Engineer: The surface this binder covers is mostly β-strands and their connecting loops, on an SMP-30/gluconolactonase/LRE-like region domain-containing protein from Mucilaginibacter polytrichastri. The sequence may be just one domain of it.

Target: MSDATLSVKVQMVAETGICHGMIADAKGNIYLSDSPDHAIQYVTPDGKVHFLVKDERLIWPDYFGIGKDGYLYFSCSQMNRLPKYNNGEDKVEYPFRVYKVKLP

Starting minibinder, 75 residues: MTREEILREIARLAVKIQRRQASQAEFQRFIDLFQELFPGLDGPRYEIEIELVPDPENPGPRPRLRPRRIPLPPQ

Backbone model:
């Protein structure tokens, strides 16, 4: 993949309104939202993918942050419950939540 | 910051987070301030819920902060 082609692909991802979450910890694990599976995945430095957490209550993990307590904090934005994905019906459920899960 | 100032800033950040208008740095600041208020919420494995209550009225209600454990499946 050429540098120009890669640059265009990065710009396209940024312009499609992807979630805000992607963060690396001190061990080099990279945490990613897996909204279709209601999950958070992480990629270890060897390139292997793991589930950090999977739960039906995790509706569109979005923001990620690492606490000093050794936990990954994440928000759930409920993007898939907005009217534009539900024939104009607002399916957002309140309250919105921020969760934390211990880092591996 | 005083406890009241921290709560006010957390509420401001919570609204931005809910509306997806926060930066990653602002989300990190929210976490840092939350840990300053609730430092004893550590454990071997558990989840903490921080409820972000919408503010439909301006300058109406502020977000409610409810630290609680919600069990998640083990990996």
């Amino acid at each position: 993949m050429s540098d120009a082609t890669l640059s265009v692909k990065v710009q396209m991802v940024a312009e499609t309104g992807i979630c805000h979450g992607m963060i690396a910890d001190a061990k080099g694990n990279i945490y990613l939202s897996d909204s279709p599976d209601h999950a958070i995945q992480y990629v270890t430095p060897d390139g292997k993918v793991h589930f950090l957490v999977k739960d039906e209550r995790l509706i569109w993990p979005d923001y990620f942050g690492i606490g000093k307590d050794g936990y990954l904090y994440f928000s759930c934005s409920q993007m898939n419950r907005l009217p534009k994905y539900n024939n104009g019906e607002d399916k957002v459920e309140y309250p919105f939540r921020v969760y934390k899960v211990k880092l591996p | 910051m005083t406890r009241e100032e921290i709560l006010r800033e957390i509420a401001r950040l919570a609204v931005k987070i809910q509306r997806r208008q926060a930066s990653q740095a602002e989300f990190q600041r929210f976490i840092d301030l939350f840990q300053e208020l609730f430092p004893g919420l550590d454990g071997p494995r558990y989840e903490i819920e921080i409820e972000l209550v919408p503010d439909p009225e301006n300058p109406g209600p502020r977000p409610r902060l409810r630290p609680r454990r919600i069990p998640l499946p083990p990996q």

How do they fit together?

Analyst: The binder's helices cover a largely aromatic patch including target Y63, Y73 and F96, while a binder strand pairs with the target's backbone from F96 to K100. All structures and binding changes here are computed by a model, not measured. Each variant is compared with the template, the best design so far.

Engineer: Binder I50, in the strand, lies against target V98 and shares backbone hydrogen bonds with it. What does I50L do?

Analyst: It is predicted to weaken binding. L50 only grazes target F96, R97 and V98, and the backbone pairing is gone. Isoleucine's β-branched side chain favors strands, so leucine may hold this edge less well. The template keeps I50.

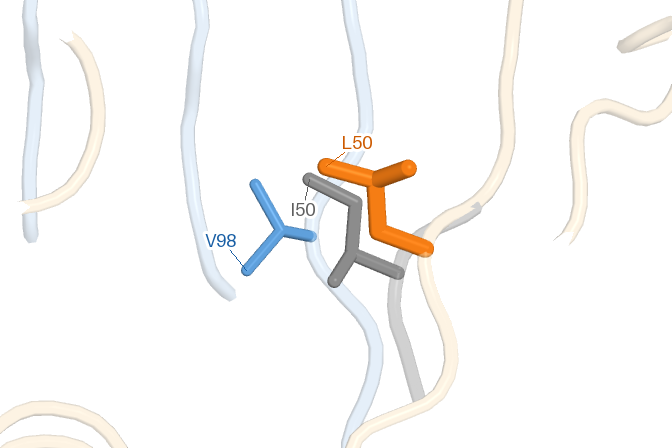
I50L near target V98, with the old side chain gray, the new one orange and target residues blue. These views use one predicted model apiece and draw its polar contacts as dashes; the description keeps to bonds found in a majority of the models.

Engineer: Nearby, binder I48 pairs with the backbone of target K100 and rests on its side chain. And I48V?

Analyst: Computed binding is about the same, so the template stands. V48 still touches K100, though without the backbone pairing. Valine is also β-branched, which may explain the tolerance.

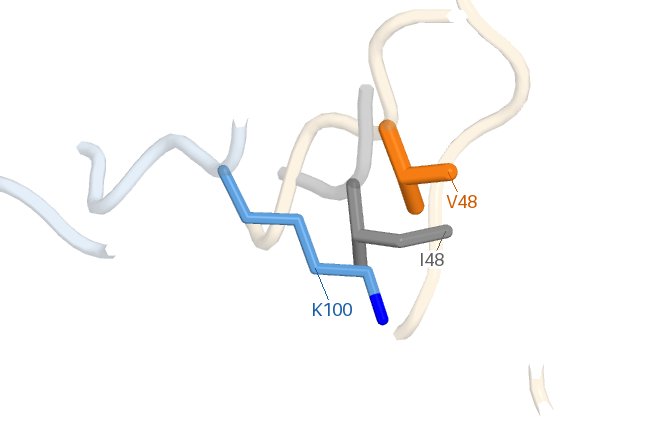
I48V beside target K100.

Engineer: Binder I31, in the second helix, covers target G65 and Y73, and the terminal Q75 meets target F51, L52 and V53. How does I31L with Q75D fare?

Analyst: The pair is predicted to impair binding and is dropped. L31 keeps both partners, but D75 has no lasting contact, and binder F30 loses target V98. Either a charge beside nonpolar residues or the altered shape at 31 could be responsible.

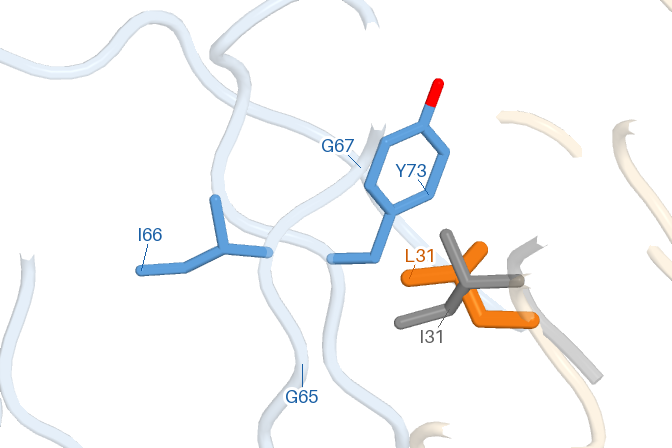
I31L among target G65, I66, G67 and Y73.

Engineer: Binder P54 sits in the loop after the strand, against target Y94. What about P54I?

Analyst: Computed binding goes down. I54 finds no consistent partner. Proline restrains the backbone and stacks well on aromatic rings, and isoleucine probably replaces neither role. P54 stays.

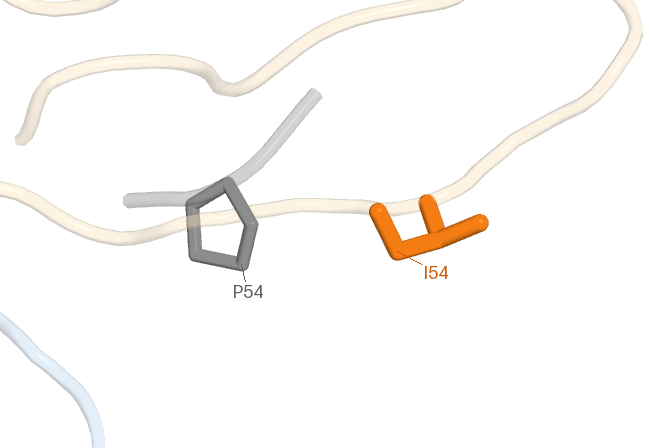
P54I, with the old binder overlaid on the new pose and no target residue close enough to draw.

Engineer: In the first helix, binder K16 just brushes target Y63. What happens with K16F?

Analyst: This is predicted to destabilize the complex, so K16 remains. F16 makes no stable contact with the target, while binder F30 loses V98 and other contacts rearrange. The ring apparently has nothing to cover, though that alone doesn't explain the decline.

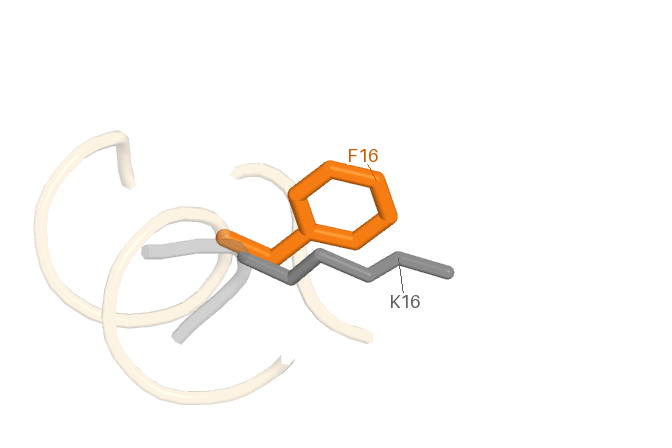
K16F, with no target residue close enough to draw.

Engineer: Binder F27, in the second helix, nestles among target Y63, F64, G65, Y73, F74, S75 and V98, near where I31 covers G65 and Y73. What of F27Q with I31V?

Analyst: Computed binding falls sharply, and the variant is set aside. The model cannot place the binder with confidence. Making one side chain polar and shrinking its neighbor plausibly strips the nonpolar center of the interface, but their shares can't be separated.

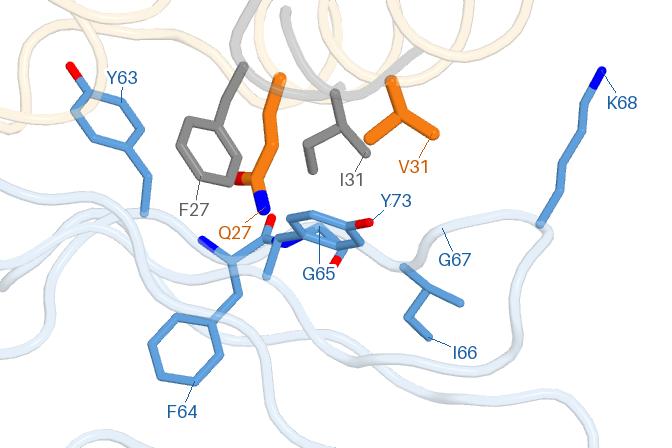
F27Q and I31V overlaid on the earlier pose, near target Y63, F64, G65 and Y73.

Engineer: Binder F30, on that helix, touches target V98, and the strand's E49 forms a salt bridge with target R97. How about F30Y with E49K?

Analyst: Together they are predicted to weaken binding greatly, and neither is kept. No reliable arrangement emerges. Lysine could be repelled by R97, and tyrosine could push a hydroxyl into nonpolar surroundings. Either might be the cause.

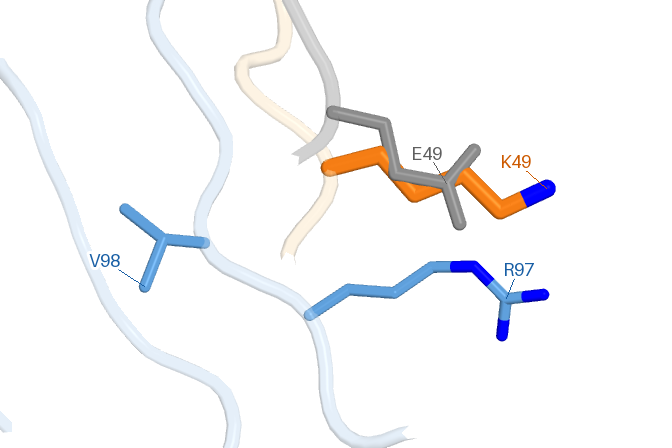
E49K overlaid on the earlier pose, near target R97 and V98.

Engineer: Take F27 in its aromatic pocket again, and Q75 beside target F51, L52 and V53. What do F27I and Q75L give?

Analyst: They are predicted to impair binding, leaving the template as it is. L75 keeps its neighbors and adds target K54, but I27 reaches only Y63. I suspect the unfilled pocket, since isoleucine lacks a broad, flat ring, although the edit isn't tested alone.

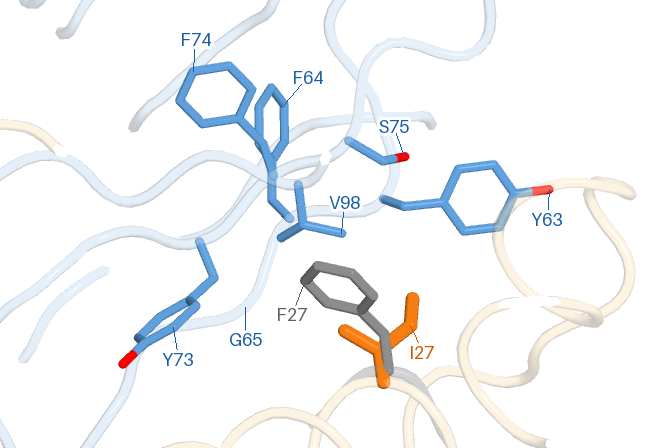
F27I amid target Y63, F64, G65, Y73, F74, S75 and V98.

Engineer: Binder Q24, in the second helix, touches target H20 and hydrogen-bonds to the backbone of F64, while E49 has its bridge to R97. And Q24R with E49F?

Analyst: Computed binding hardly moves, and the template is retained. R24 only skims H20, while F49 lies against target Y73, V98 and Y99. New nonpolar contact may offset the lost polar bonds, so the salt bridge at 49 looks replaceable.

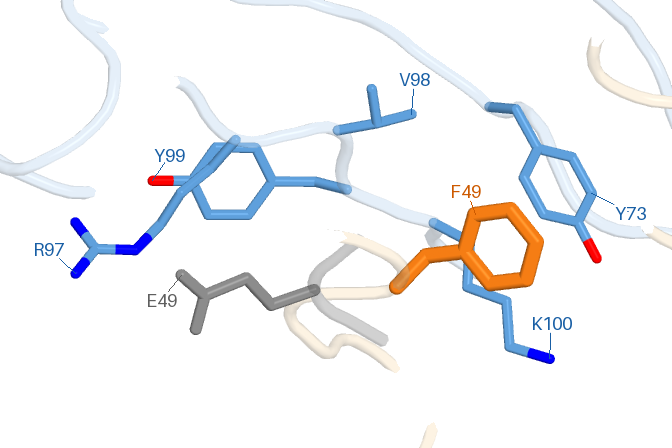
E49F near target Y73, R97, V98 and Y99.

Engineer: Binder I17, in the first helix, leans on target Y63. The loop residue R20 bonds to Y63 through its backbone and lies along target S77 and M79. What about I17E with R20K?

Analyst: This variant is predicted to destabilize the complex severely and is discarded. Its placement is too uncertain to read contacts from. Burying glutamate against an aromatic ring is probably costly, and lysine lacks arginine's flat end group, so both edits are suspects.

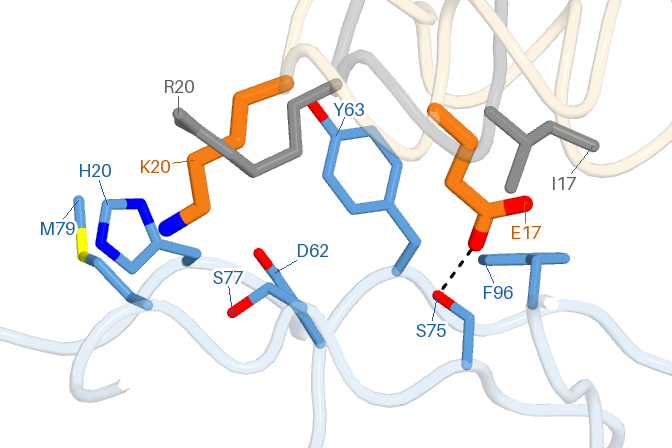
I17E and R20K near target Y63, S77, M79 and F96.

Engineer: In the binder's tail, I70 is marginally in contact with target R57, and L72 rests on target D55. How do I70K and L72F do?

Analyst: Computed binding drops, so neither carries forward. Yet F72 spreads over target V53, D55, R57, L58, Y99 and V101, while K70 stays at the fringe of R57. The contacts don't explain the loss, though neighboring positive charges might contribute.

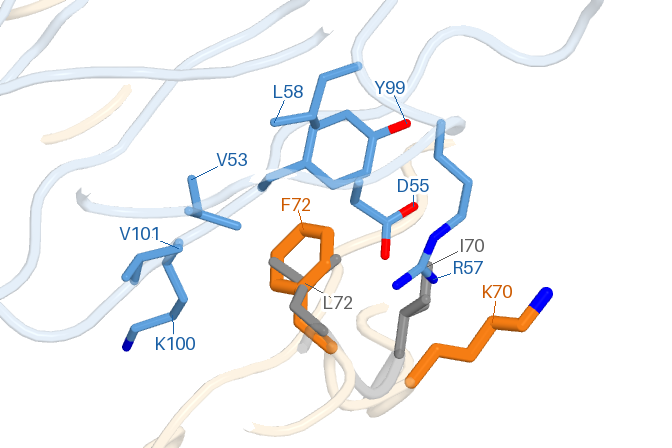
I70K and L72F near target V53, D55, R57, L58, Y99 and V101.

Engineer: Binder Q18, in the first helix, touches target F96. The strand's L52 pairs with F96's backbone and contacts both F96 and V98. What follows from Q18L with L52Y?

Analyst: Predicted binding is essentially level, and the template holds. L18 stays on F96, and Y52 moves to target Y94. Binder Y46 now pairs with target K100, and binder E47 forms a salt bridge with R97. The strand seems to slide, trading one set of contacts for a comparable one.

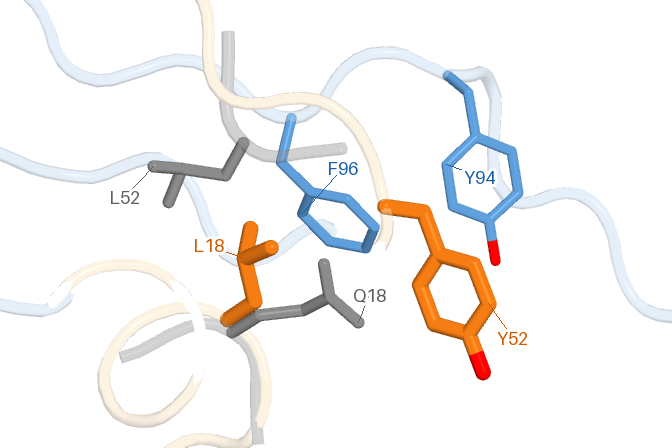
Q18L and L52Y near target Y94 and F96, with the old binder overlaid on the new pose.

Engineer: Between the helices, binder Q21 makes a backbone hydrogen bond to target Y63. What does Q21E do?

Analyst: It is predicted to weaken binding, so Q21 stays. The binder shifts, E21 loses that bond, and binder I48 and E49 lose their packing against K100 and R97. The new charge may be unwelcome near target E15.

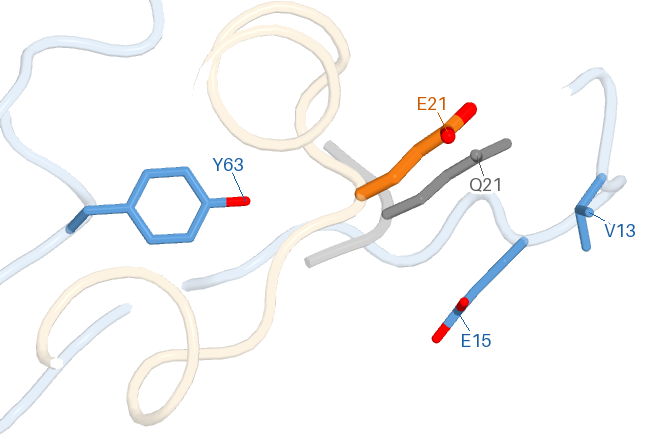
Q21E near target V13, E15 and Y63, with the old binder overlaid on the new pose.

Engineer: Back at binder I31, over target G65 and Y73, what about I31K alone?

Analyst: Computed binding goes down steeply, and I31 is retained. The model finds no convincing way to dock this variant. Glycine leaves room for a nonpolar side chain to sit close, and a lysine there would probably bury its charge without a partner.

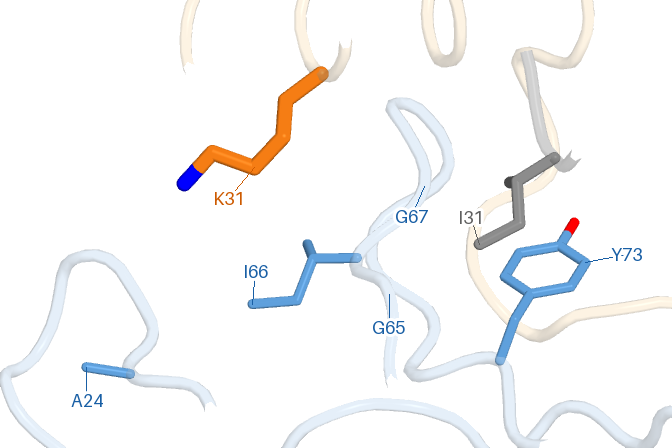
I31K overlaid on the earlier pose, near target G65, I66, G67 and Y73.

Engineer: Two binder loop prolines: P44 lightly touches target Y71, and P71 has a backbone hydrogen bond to target R57. How does P44W with P71S turn out?

Analyst: No real change in binding is predicted, so the template stays. W44 gains a backbone hydrogen bond to Y71, while S71 loses the one to R57. These may cancel, and binder R68 also comes close to the like-charged target R97.

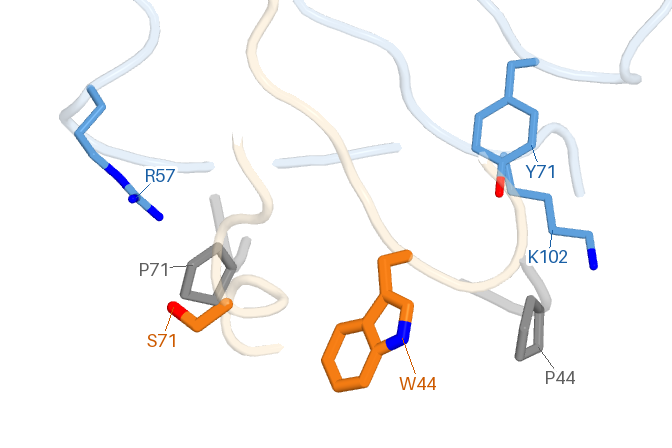
P44W and P71S near target R57, Y71 and K102.

Engineer: Binder R19, in the first helix, has no regular target contact, and the strand's E51 sits against target P95. What about R19Y with E51Q?

Analyst: The pair is predicted to strengthen binding, and both edits enter the template. Y19 just reaches target Y94, and Q51 only brushes P95. Elsewhere, binder D42 gains a salt bridge to target K102 and binder I70 meets Y99, while binder L41 loses its bond to K100. The benefit may be indirect, and neither edit can be credited alone.

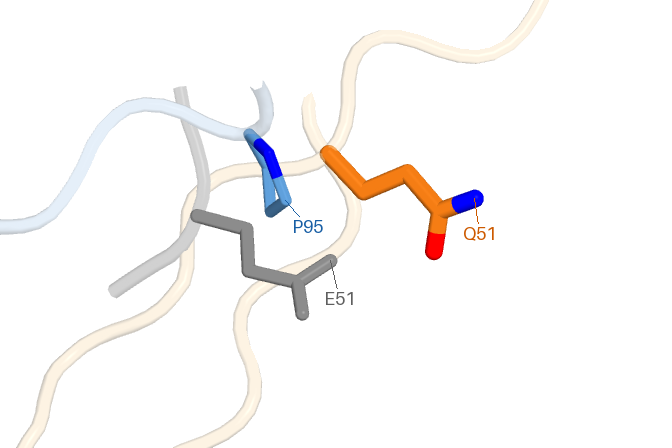
E51Q beside target P95, with the old binder overlaid on the new pose.

Engineer: In this template, binder I17 contacts target Y63 and F96. What does I17L do?

Analyst: Computed binding goes up, and the edit is kept. L17 touches the same rings, while binder D42 swaps its K102 salt bridge for a backbone hydrogen bond to target Y71. Leucine stays nonpolar and favors helices more than isoleucine does, so it may sit more comfortably, though the contacts don't settle the reason.

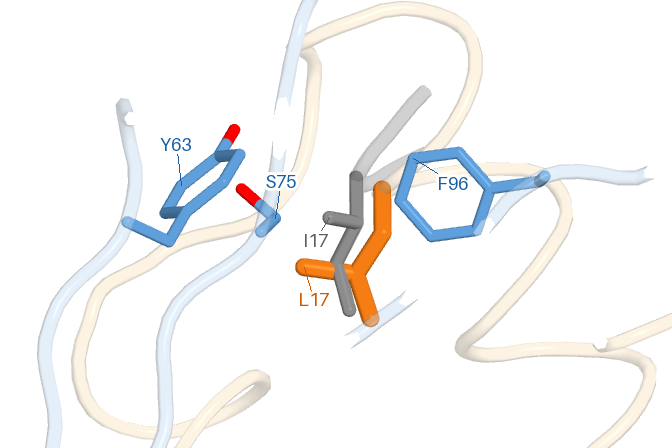
I17L near target Y63, S75 and F96.

Engineer: Which design comes out best overall?

Analyst: The one carrying I17L, R19Y and E51Q, which is predicted to improve binding over the start and has a confidently modelled interface.

Final sequence: MTREEILREIARLAVKLQYRQASQAEFQRFIDLFQELFPGLDGPRYEIEIQLVPDPENPGPRPRLRPRRIPLPPQ

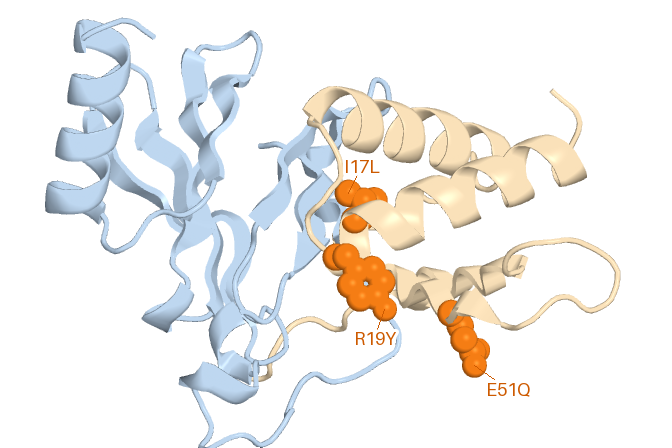
The final complex, with the target pale blue, the binder pale orange and side chains that differ from the start as orange spheres.

Engineer: So what does this target want from a binder?

Analyst: The predictions favor a nonpolar helical face over the target's aromatic patch. That means leucine at binder 17 against Y63 and F96, a broad ring at 27 reaching between Y63, Y73 and V98, and isoleucine at 31 over G65. Binder F30 and F34 extend that face, and the R20 loop holds Y63 through its backbone. The evidence at 17 and 31 includes single edits, whereas that at 27 comes only from pairs.

They also favor a strand along the target's edge, with β-branched side chains at binder 48 and 50. In the final model, binder Y46, I48 and I50 pair with target K100, V98 and F96, a two-residue slide from the start, so the exact register is less certain than the pairing. Binder E47 and E49 complement target R97, although a variant with phenylalanine at 49 is tolerated.

The predictions argue against charge at binder 31 or acid at 21, against leucine at 50 or phenylalanine at 16, and against swapping the proline at 54 for isoleucine. With less certainty, they also suggest avoiding acid at 17, a smaller side chain at 27 and lysine facing target R97.